# Mutating a nanobody against ribosomal protein bS6

The target is small ribosomal subunit protein bS6 from Chloroflexota.

Target sequence: MHKYELVCIIHPDLDEVAFNDSVEKIQGWIKELNGEVEKTDVWGRRRLAYPIKKQREGQYVLFTTSLPPTSVVGLEQNLRFLEPLMRHMITAVD

Starting nanobody, numbered sequentially along its chain: EVQVVESGGGLVQPGGSLRLSCAASGFTDSFSRYNVGWYRQAPGNQHERVAIITTLGVTNYPDSVKGRFTISRDNAKNTGYLQMNSLKSEDTAVYYCAAGRTVSFSDGYWGQGTQVTVSS

Predicted structure:
Amino acid sequence: MHKYELVCIIHPDLDEVAFNDSVEKIQGWIKELNGEVEKTDVWGRRRLAYPIKKQREGQYVLFTTSLPPTSVVGLEQNLRFLEPLMRHMITAVD
Amino acid sequence: EVQVVESGGGLVQPGGSLRLSCAASGFTDSFSRYNVGWYRQAPGNQHERVAIITTLGVTNYPDSVKGRFTISRDNAKNTGYLQMNSLKSEDTAVYYCAAGRTVSFSDGYWGQGTQVTVSS
Repeated sequence: MHKYELVCIIHPDLDEVAFNDSVEKIQGWIKELNGEVEKTDVWGRRRLAYPIKKQREGQYVLFTTSLPPTSVVGLEQNLRFLEPLMRHMITAVD
Repeated sequence: EVQVVESGGGLVQPGGSLRLSCAASGFTDSFSRYNVGWYRQAPGNQHERVAIITTLGVTNYPDSVKGRFTISRDNAKNTGYLQMNSLKSEDTAVYYCAAGRTVSFSDGYWGQGTQVTVSS
């Protein structure tokens, strides 16, 4: 088990229900991969320094999570199928 | 080795302003790939993050400073900034800059700190 930060930038035009559904899907995938979500920090809609998928804003959410390192590839694969997810970044916390 | 050095601290009256700088050097990659954070610590307190600017330029602030503090960065100069306006006595602390790959800065590079004192 290693600690990771998962940053997700979700499409700015999702309403609250669709945004929450996306967050819950991500949390579910982490749990399915034998992980644990320690914290979910929703920063909300933010302006980006440069466009991502032609959007100048995004909904920023940070997951602090523990995962087996062997599960990270599976999480990244699942994230690629989340249509409103414009960008993700997984970073090991030492 | 990456290093960060804070400057711009000092003594200021309540209601005043200061601008802190965070000069970064020693990267094997680009400063633009690091998040920049400002933390403060008053005697007897834990570190409190007062501002963060991510690699995507996204900023966040706790309610205690929101609207008064503004973080920015100049990647061409390898420098982060904290503009502090409408300062209060409770803003008195040592201010630290952090540069790191994580938003928590647990893997981050930290400066030695710069003292900010708000006193009449």

Every structure and every shift in binding described here comes from computation, not experiment.

## 1. Position 59

The first variant changes T to I at position 59, in the binder's CDR2 loop, where the backbone hydrogen-bonds to target R46. Predicted affinity falls, and the starting nanobody remains the working design. The variant cannot be placed reliably on the target. Isoleucine offers the same backbone groups, so this contact alone does not explain the loss.

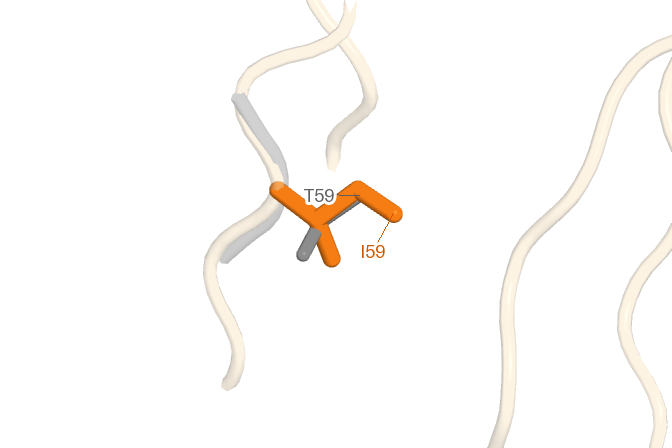
T to I at position 59, with the old side chain gray and the new one orange; target residues, blue in close-ups, are too distant to appear here. In every panel, a dashed line is a polar contact in that particular model; the text counts only contacts that most of the models share.

## 2. Positions 55 and 102

This variant combines T to I at position 55 with T to Y at position 102. Binder T55 grazes target M89, while T102, in CDR3, rests against target E5, T91 and V93. Computed binding goes down sharply, and no dependable arrangement of the complex emerges. Tyrosine may be too bulky for its site, though either mutation could be responsible.

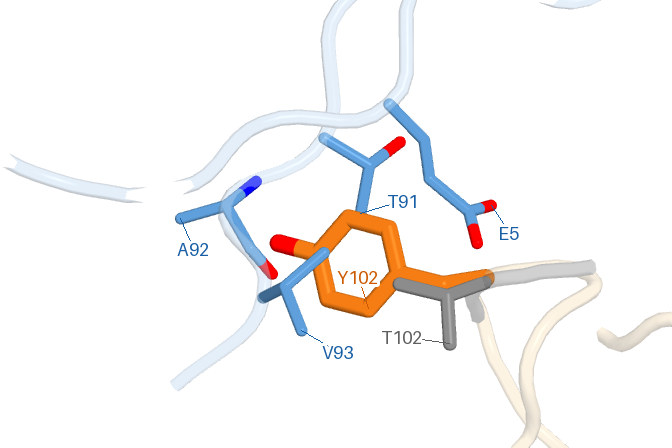
T to Y at position 102, overlaid on the earlier pose beside target E5, T91, A92 and V93.

## 3. Positions 56 and 102

Next come L to I at position 56 and T to V at position 102. Binder L56 lies against target I9, Y50 and M89 and shares a backbone hydrogen bond with A49; binder T102 meets target E5, T91 and V93. Predicted affinity holds about level, and neither mutation is kept. The isoleucine loses only the M89 contact, and the valine keeps threonine's partners. Valine resembles threonine without its hydroxyl, so that group seems dispensable here.

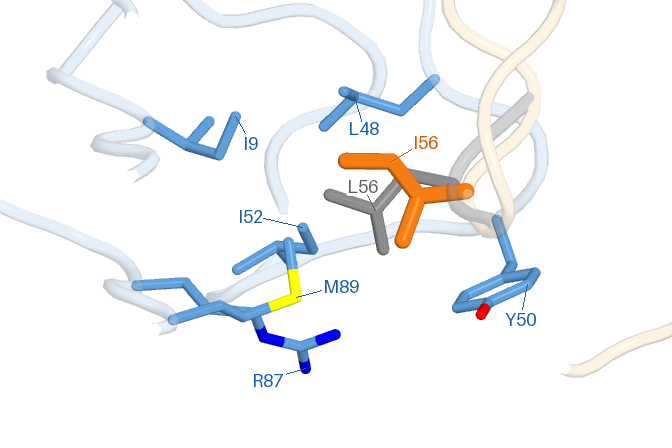
L to I at position 56, among target I9, L48, Y50, I52, R87 and M89.

## 4. Positions 33 and 55

The mutations are R to S at position 33 and T to V at position 55. Binder R33, in CDR1, has no lasting target contact, and T55 only brushes target M89. The modelled interface improves, and both mutations enter the working design. Binder S33 still has no steady partner, but V55 now settles against M89. A methyl in place of a hydroxyl plausibly suits the nonpolar methionine, although the two mutations are not tested separately.

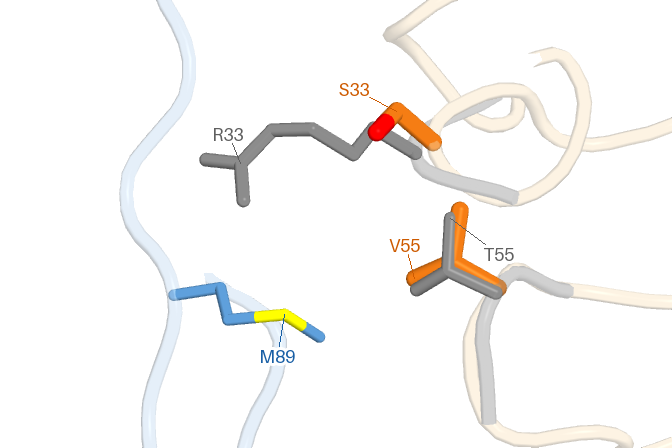
T to V at position 55 and R to S at position 33, with target M89.

## 5. Position 101

Binder R101 makes only glancing contact with target T91. With R to G at position 101, the nanobody is far less likely to bind, by the model, and has no trustworthy placement. So light a contact hardly explains this. Glycine's flexibility may unsettle CDR3, or the arginine may support the loop's shape.

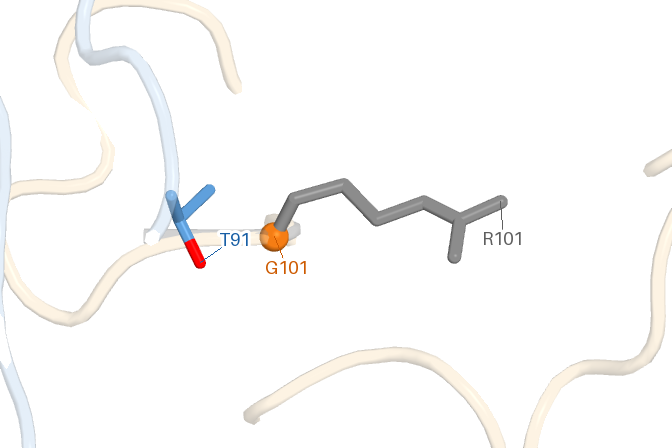
R to G at position 101, overlaid on the earlier pose near target T91.

## 6. Positions 106 and 107

This variant pairs S to K at position 106 with D to R at position 107. Both original CDR3 residues skim target V93, and binder D107 also skims target D94. Predicted affinity rises greatly, and the pair is carried forward. Binder K106 leans on V93, despite lying near the similarly positive target K3, while binder R107 keeps the faint contacts of its predecessor. Added packing and relief of repulsion from the acidic D94 are both plausible contributors.

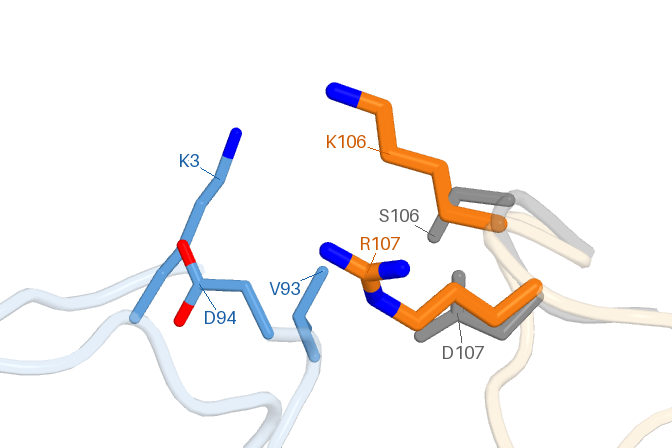
S to K at position 106 and D to R at position 107, with target K3, V93 and D94.

## 7. Position 103

The mutation is V to A at position 103. The binder's valine sits against target W43 and L62, and its backbone hydrogen-bonds to target E5. Computed binding goes down. Alanine keeps the backbone bond but loses the packing. Binder S104 also loses its side-chain bond to E5, and binder K106 is no longer near target K3. A lone methyl is probably too short to reach the hydrophobic patch.

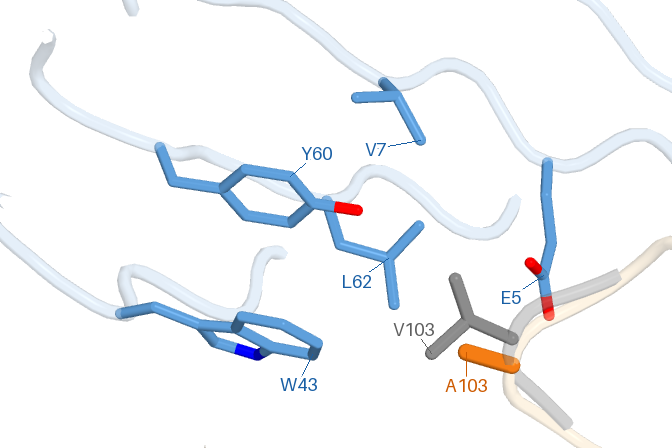
V to A at position 103, with target E5, V7, W43, Y60 and L62.

## 8. Positions 60 and 107

Here N to D at position 60 accompanies R to G at position 107. Binder N60 contacts target W43 and hydrogen-bonds to R46; binder R107 lightly touches target V93 and D94. The modelled interface deteriorates. The aspartate retains W43 and forms a salt bridge with R46, while the glycine has no steady partner. Stripping water from a charge beside tryptophan may cost more than the bridge repays, but this variant alone cannot assign the loss.

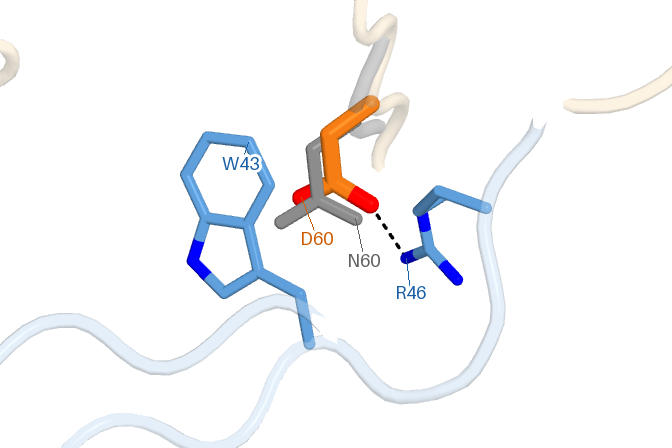
N to D at position 60, beside target W43 and R46.

## 9. Position 58

This variant changes V to D at position 58, where the binder's valine nestles among target W43, R46 and Y60. Predicted affinity falls steeply, and the complex has no reliable geometry. Despite the nearby arginine, the site probably favors a nonpolar group that can cover the aromatic rings.

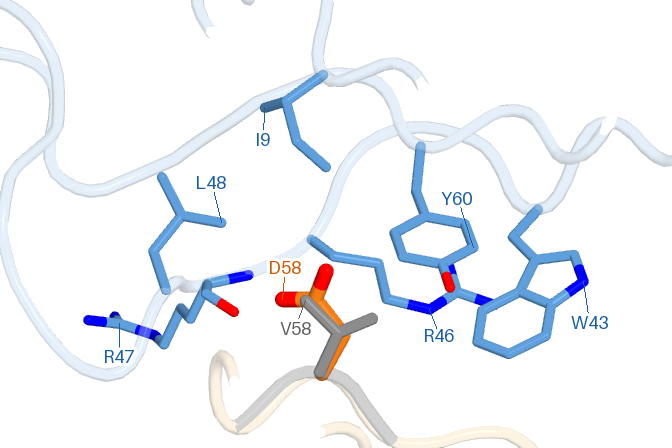
V to D at position 58, overlaid on the earlier pose near target residues including W43, R46 and Y60.

## 10. Position 107

Now R to G at position 107 is made alone, removing the side chain that grazes target V93 and D94. Computed binding is essentially unchanged, and the working design keeps arginine. Glycine retains a faint contact with D94. This points to the binder's D60 as the liability in variant 8. It also suggests that variant 6 gains from adding K106 or removing D107, more than from arginine itself.

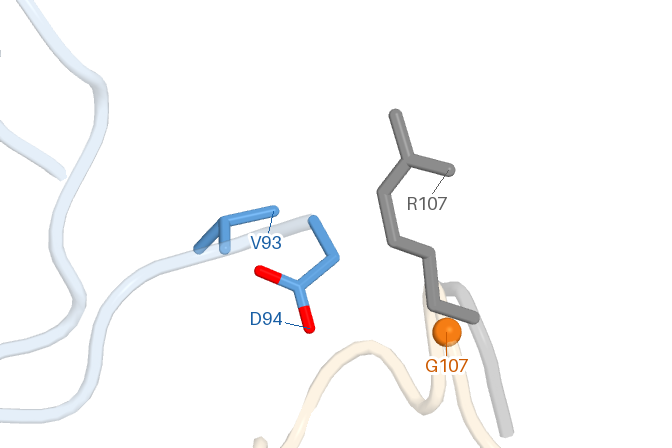
R to G at position 107, with target V93 and D94.

## 11. Position 101

The mutation R to H at position 101 replaces the arginine that just reaches target T91. By the model, this variant is much less likely to bind. Histidine brushes target I90 and T91, and the nanobody shifts. Binder Y39 now hydrogen-bonds to target E5, and binder R49 forms salt bridges with target E5 and D41. Meanwhile, binder T54, V55 and L56 lose their hold on target Y60, M89 and I9, respectively. Together with the glycine result, this suggests that arginine helps position the binding loops indirectly.

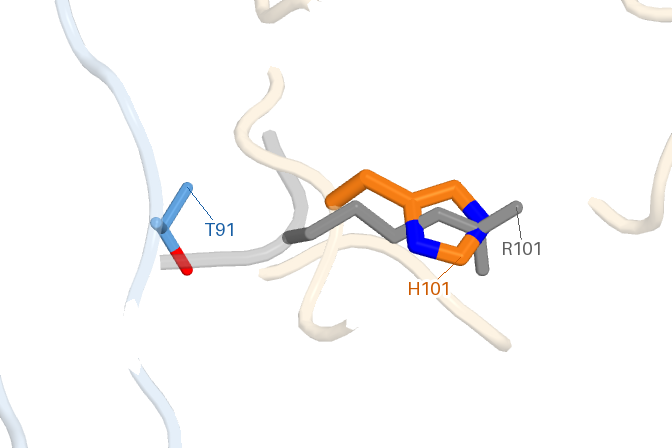
R to H at position 101 near target T91, with the old binder overlaid on the new pose.

## 12. Positions 56 and 58

This variant carries L to V at position 56 and V to E at position 58. In the working design, L56 contacts target I9, I52 and M89 and bonds to the A49 backbone; binder V58 meets target W43, R46 and Y60. The modelled interface deteriorates severely, leaving no credible docking. As with aspartate, an acid at position 58 is a likely cause, though shortening residue 56 may contribute.

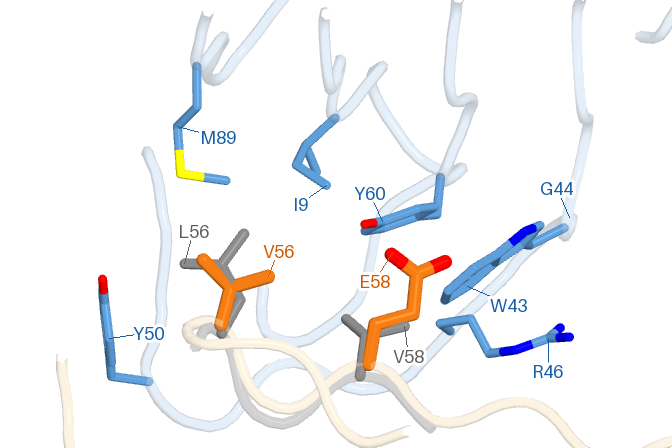
L to V at position 56 and V to E at position 58, overlaid on the earlier pose near target I9, W43, R46, Y50, Y60 and M89.

## 13. Positions 102 and 103

The mutations are T to G at position 102 and V to S at position 103. The threonine lies against target E5, T91 and V93, and the valine against target W43 and L62. Computed binding goes far down. Glycine only skims E5 and T91. Serine keeps the backbone bond to E5 and adds a side-chain bond, but gives up the hydrophobic contacts. Binder S104 loses its own side-chain bond to E5, and binder K106 leaves V93. Lost packing and a looser loop probably outweigh the new bond.

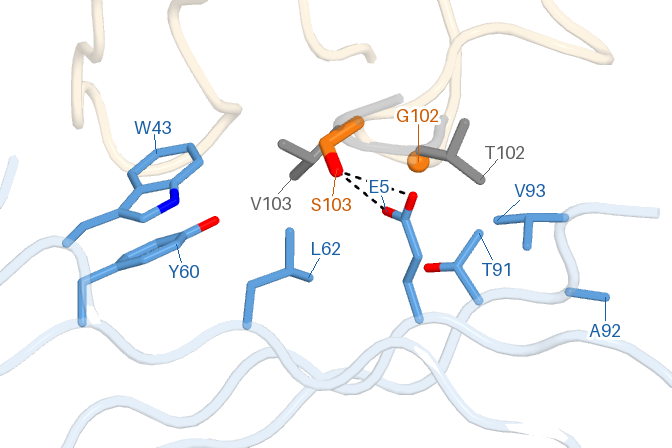
T to G at position 102 and V to S at position 103, with target residues including E5, W43, L62, T91 and V93.

## 14. Position 102

This variant makes T to A at position 102, again altering the residue that rests on target E5, T91 and V93. Predicted affinity rises, and alanine joins the working design. It touches those residues only lightly, and binder K106 loses its packing against V93, so the contacts do not explain the gain. Perhaps a small, unbranched side chain lets the loop settle without glycine's floppiness.

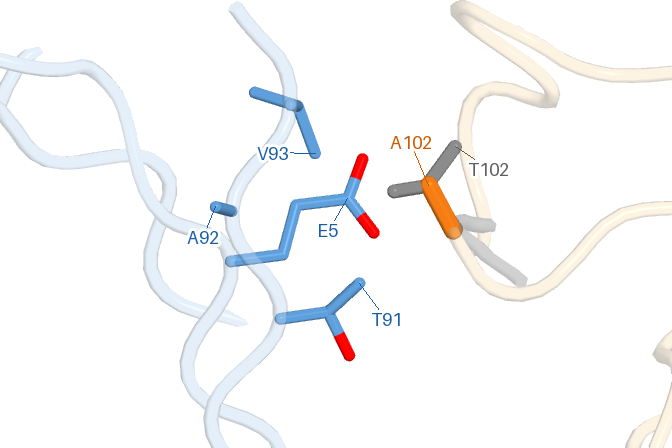
T to A at position 102, with target E5, T91, A92 and V93.

## 15. Position 54

Binder T54 abuts target W43 and Y60. On changing T to M at position 54, the modelled interface deteriorates markedly. Methionine still meets both rings, and binder K106 regains target V93, but binder L56 loses target I9 and M89. The longer side chain may prop the rest of CDR2 away from its hydrophobic partners.

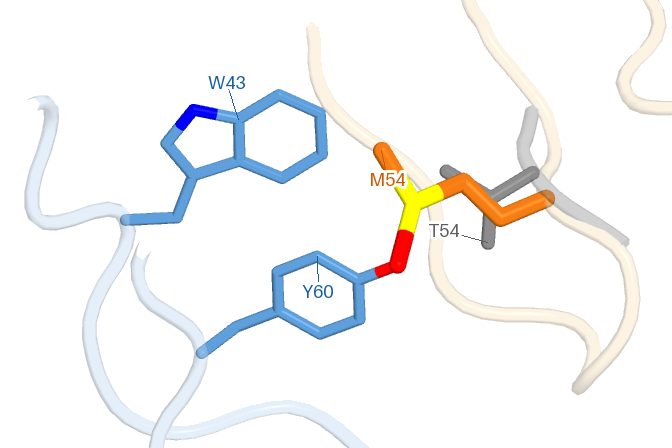
T to M at position 54, against target W43 and Y60.

## 16. Position 103

Next is V to I at position 103, where the binder's valine covers target W43 and L62. The variant is about as likely to bind, by the model, so valine stays. Isoleucine preserves those contacts and the backbone bond to target E5, and also reaches target V7. Given the alanine and serine variants, the site seems to need nonpolar bulk, of which valine already supplies enough.

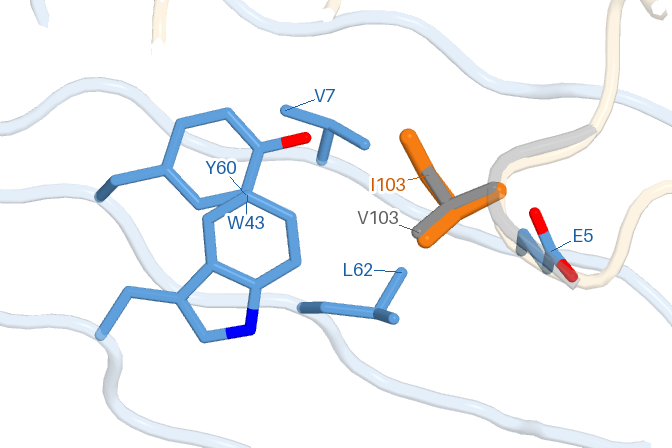
V to I at position 103, with target E5, V7, W43, Y60 and L62.

## 17. Positions 106 and 107

This variant combines K to E at position 106 with R to Y at position 107. In the working design, K106 lies near target K3, and R107 now hydrogen-bonds to the backbone of target D94. Predicted affinity falls. Yet the glutamate forms a salt bridge with K3, the tyrosine rests on D94, and both join binder A102 against target V93. Elsewhere, binder L56 loses target Y50 and I52, so a closer fit at CDR3 may come at the expense of CDR2.

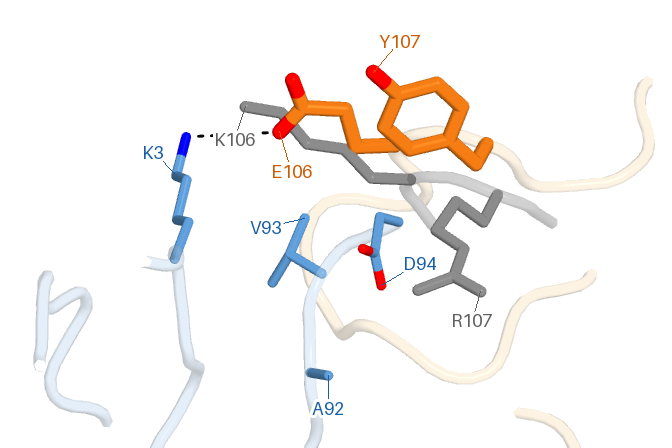
K to E at position 106 and R to Y at position 107, with target K3, A92, V93 and D94.

## 18. Positions 102 and 104

Here A to Y at position 102 comes with S to H at position 104. Binder A102 grazes target E5, T91 and V93, while binder S104 hydrogen-bonds to E5 through both backbone and side chain. Computed binding goes down heavily, with no convincing placement. The rings may crowd the loop off E5. That would fit variant 2, although tyrosine at position 102 is never tested alone.

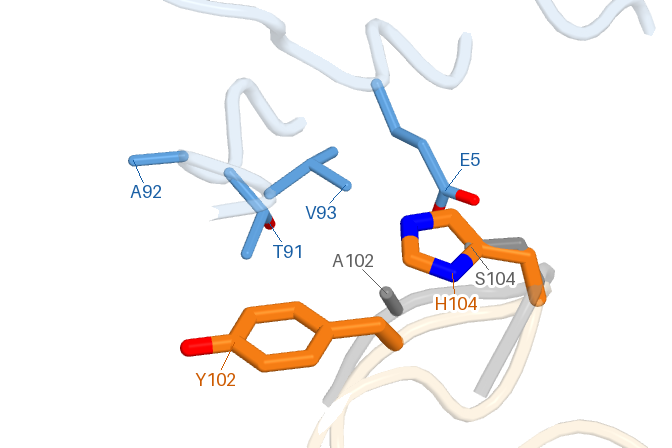
A to Y at position 102 and S to H at position 104, overlaid on the earlier pose near target E5, T91, A92 and V93.

## 19. Positions 58 and 103

The mutations are V to Y at position 58 and V to H at position 103. Both valines touch target W43; the first also meets target R46 and Y60, and the second target L62 and, through its backbone, E5. The model finds this variant far less likely to bind and gives it no settled position. One or both rings probably overfill the spaces beside W43.

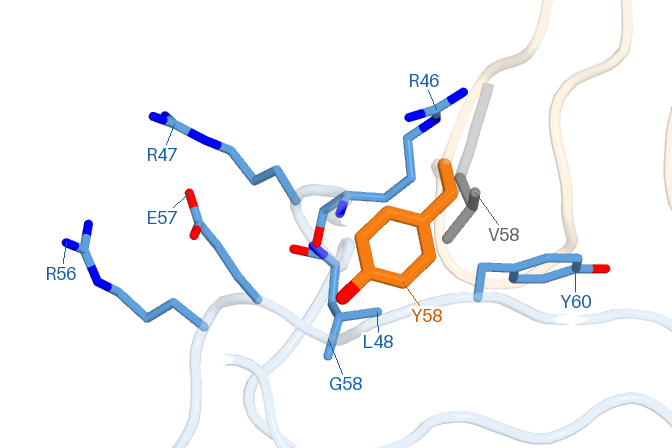
V to Y at position 58, overlaid on the earlier pose near target residues including R46, L48 and Y60.

## The resulting design

The best design overall is variant 14, whose predicted affinity is far above that of the start. It carries R to S at position 33, T to V at position 55, T to A at position 102, S to K at position 106 and D to R at position 107.

Final sequence: EVQVVESGGGLVQPGGSLRLSCAASGFTDSFSSYNVGWYRQAPGNQHERVAIITVLGVTNYPDSVKGRFTISRDNAKNTGYLQMNSLKSEDTAVYYCAAGRAVSFKRGYWGQGTQVTVSS

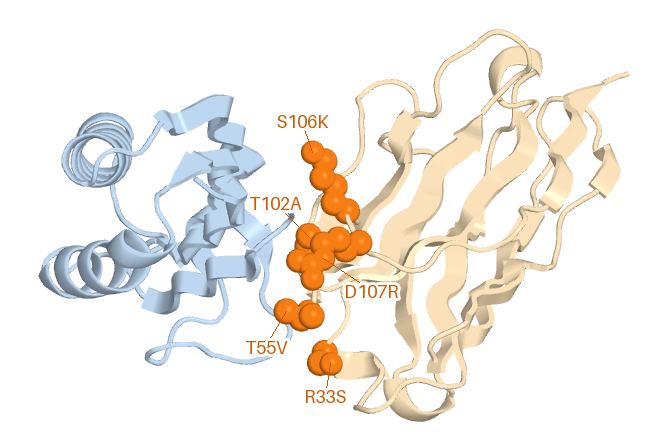
The final complex, with the target pale blue, the binder pale orange and the side chains that differ from the start as orange spheres.

## What this target wants from a binder

The predictions favor compact, uncharged side chains around target W43 and Y60. Binder I52, T54, V58 and N60 cover this patch from CDR2, and valine or isoleucine at position 103 joins them from CDR3. Alongside, nonpolar residues at binder positions 55 and 56 cover target M89, I9 and Y50. Hydrogen bonds hold both loops: binder L56 to target A49, binder T59 and N60 to target R46, and binder V103 and S104 to target E5.

Elsewhere in the binder, the predictions favor keeping T59 and R101, although their contacts do not show why these side chains matter, and using alanine at position 102. Lysine at 106 does well with either arginine or glycine at 107.

They argue against acids at binder positions 58 and 60, methionine at 54 and a shortened side chain at 103. Rings at 58 and 102 to 104 also fare poorly, though only paired mutations test them. New salt bridges do not rescue the modelled interface when CDR2 loses its hydrophobic packing.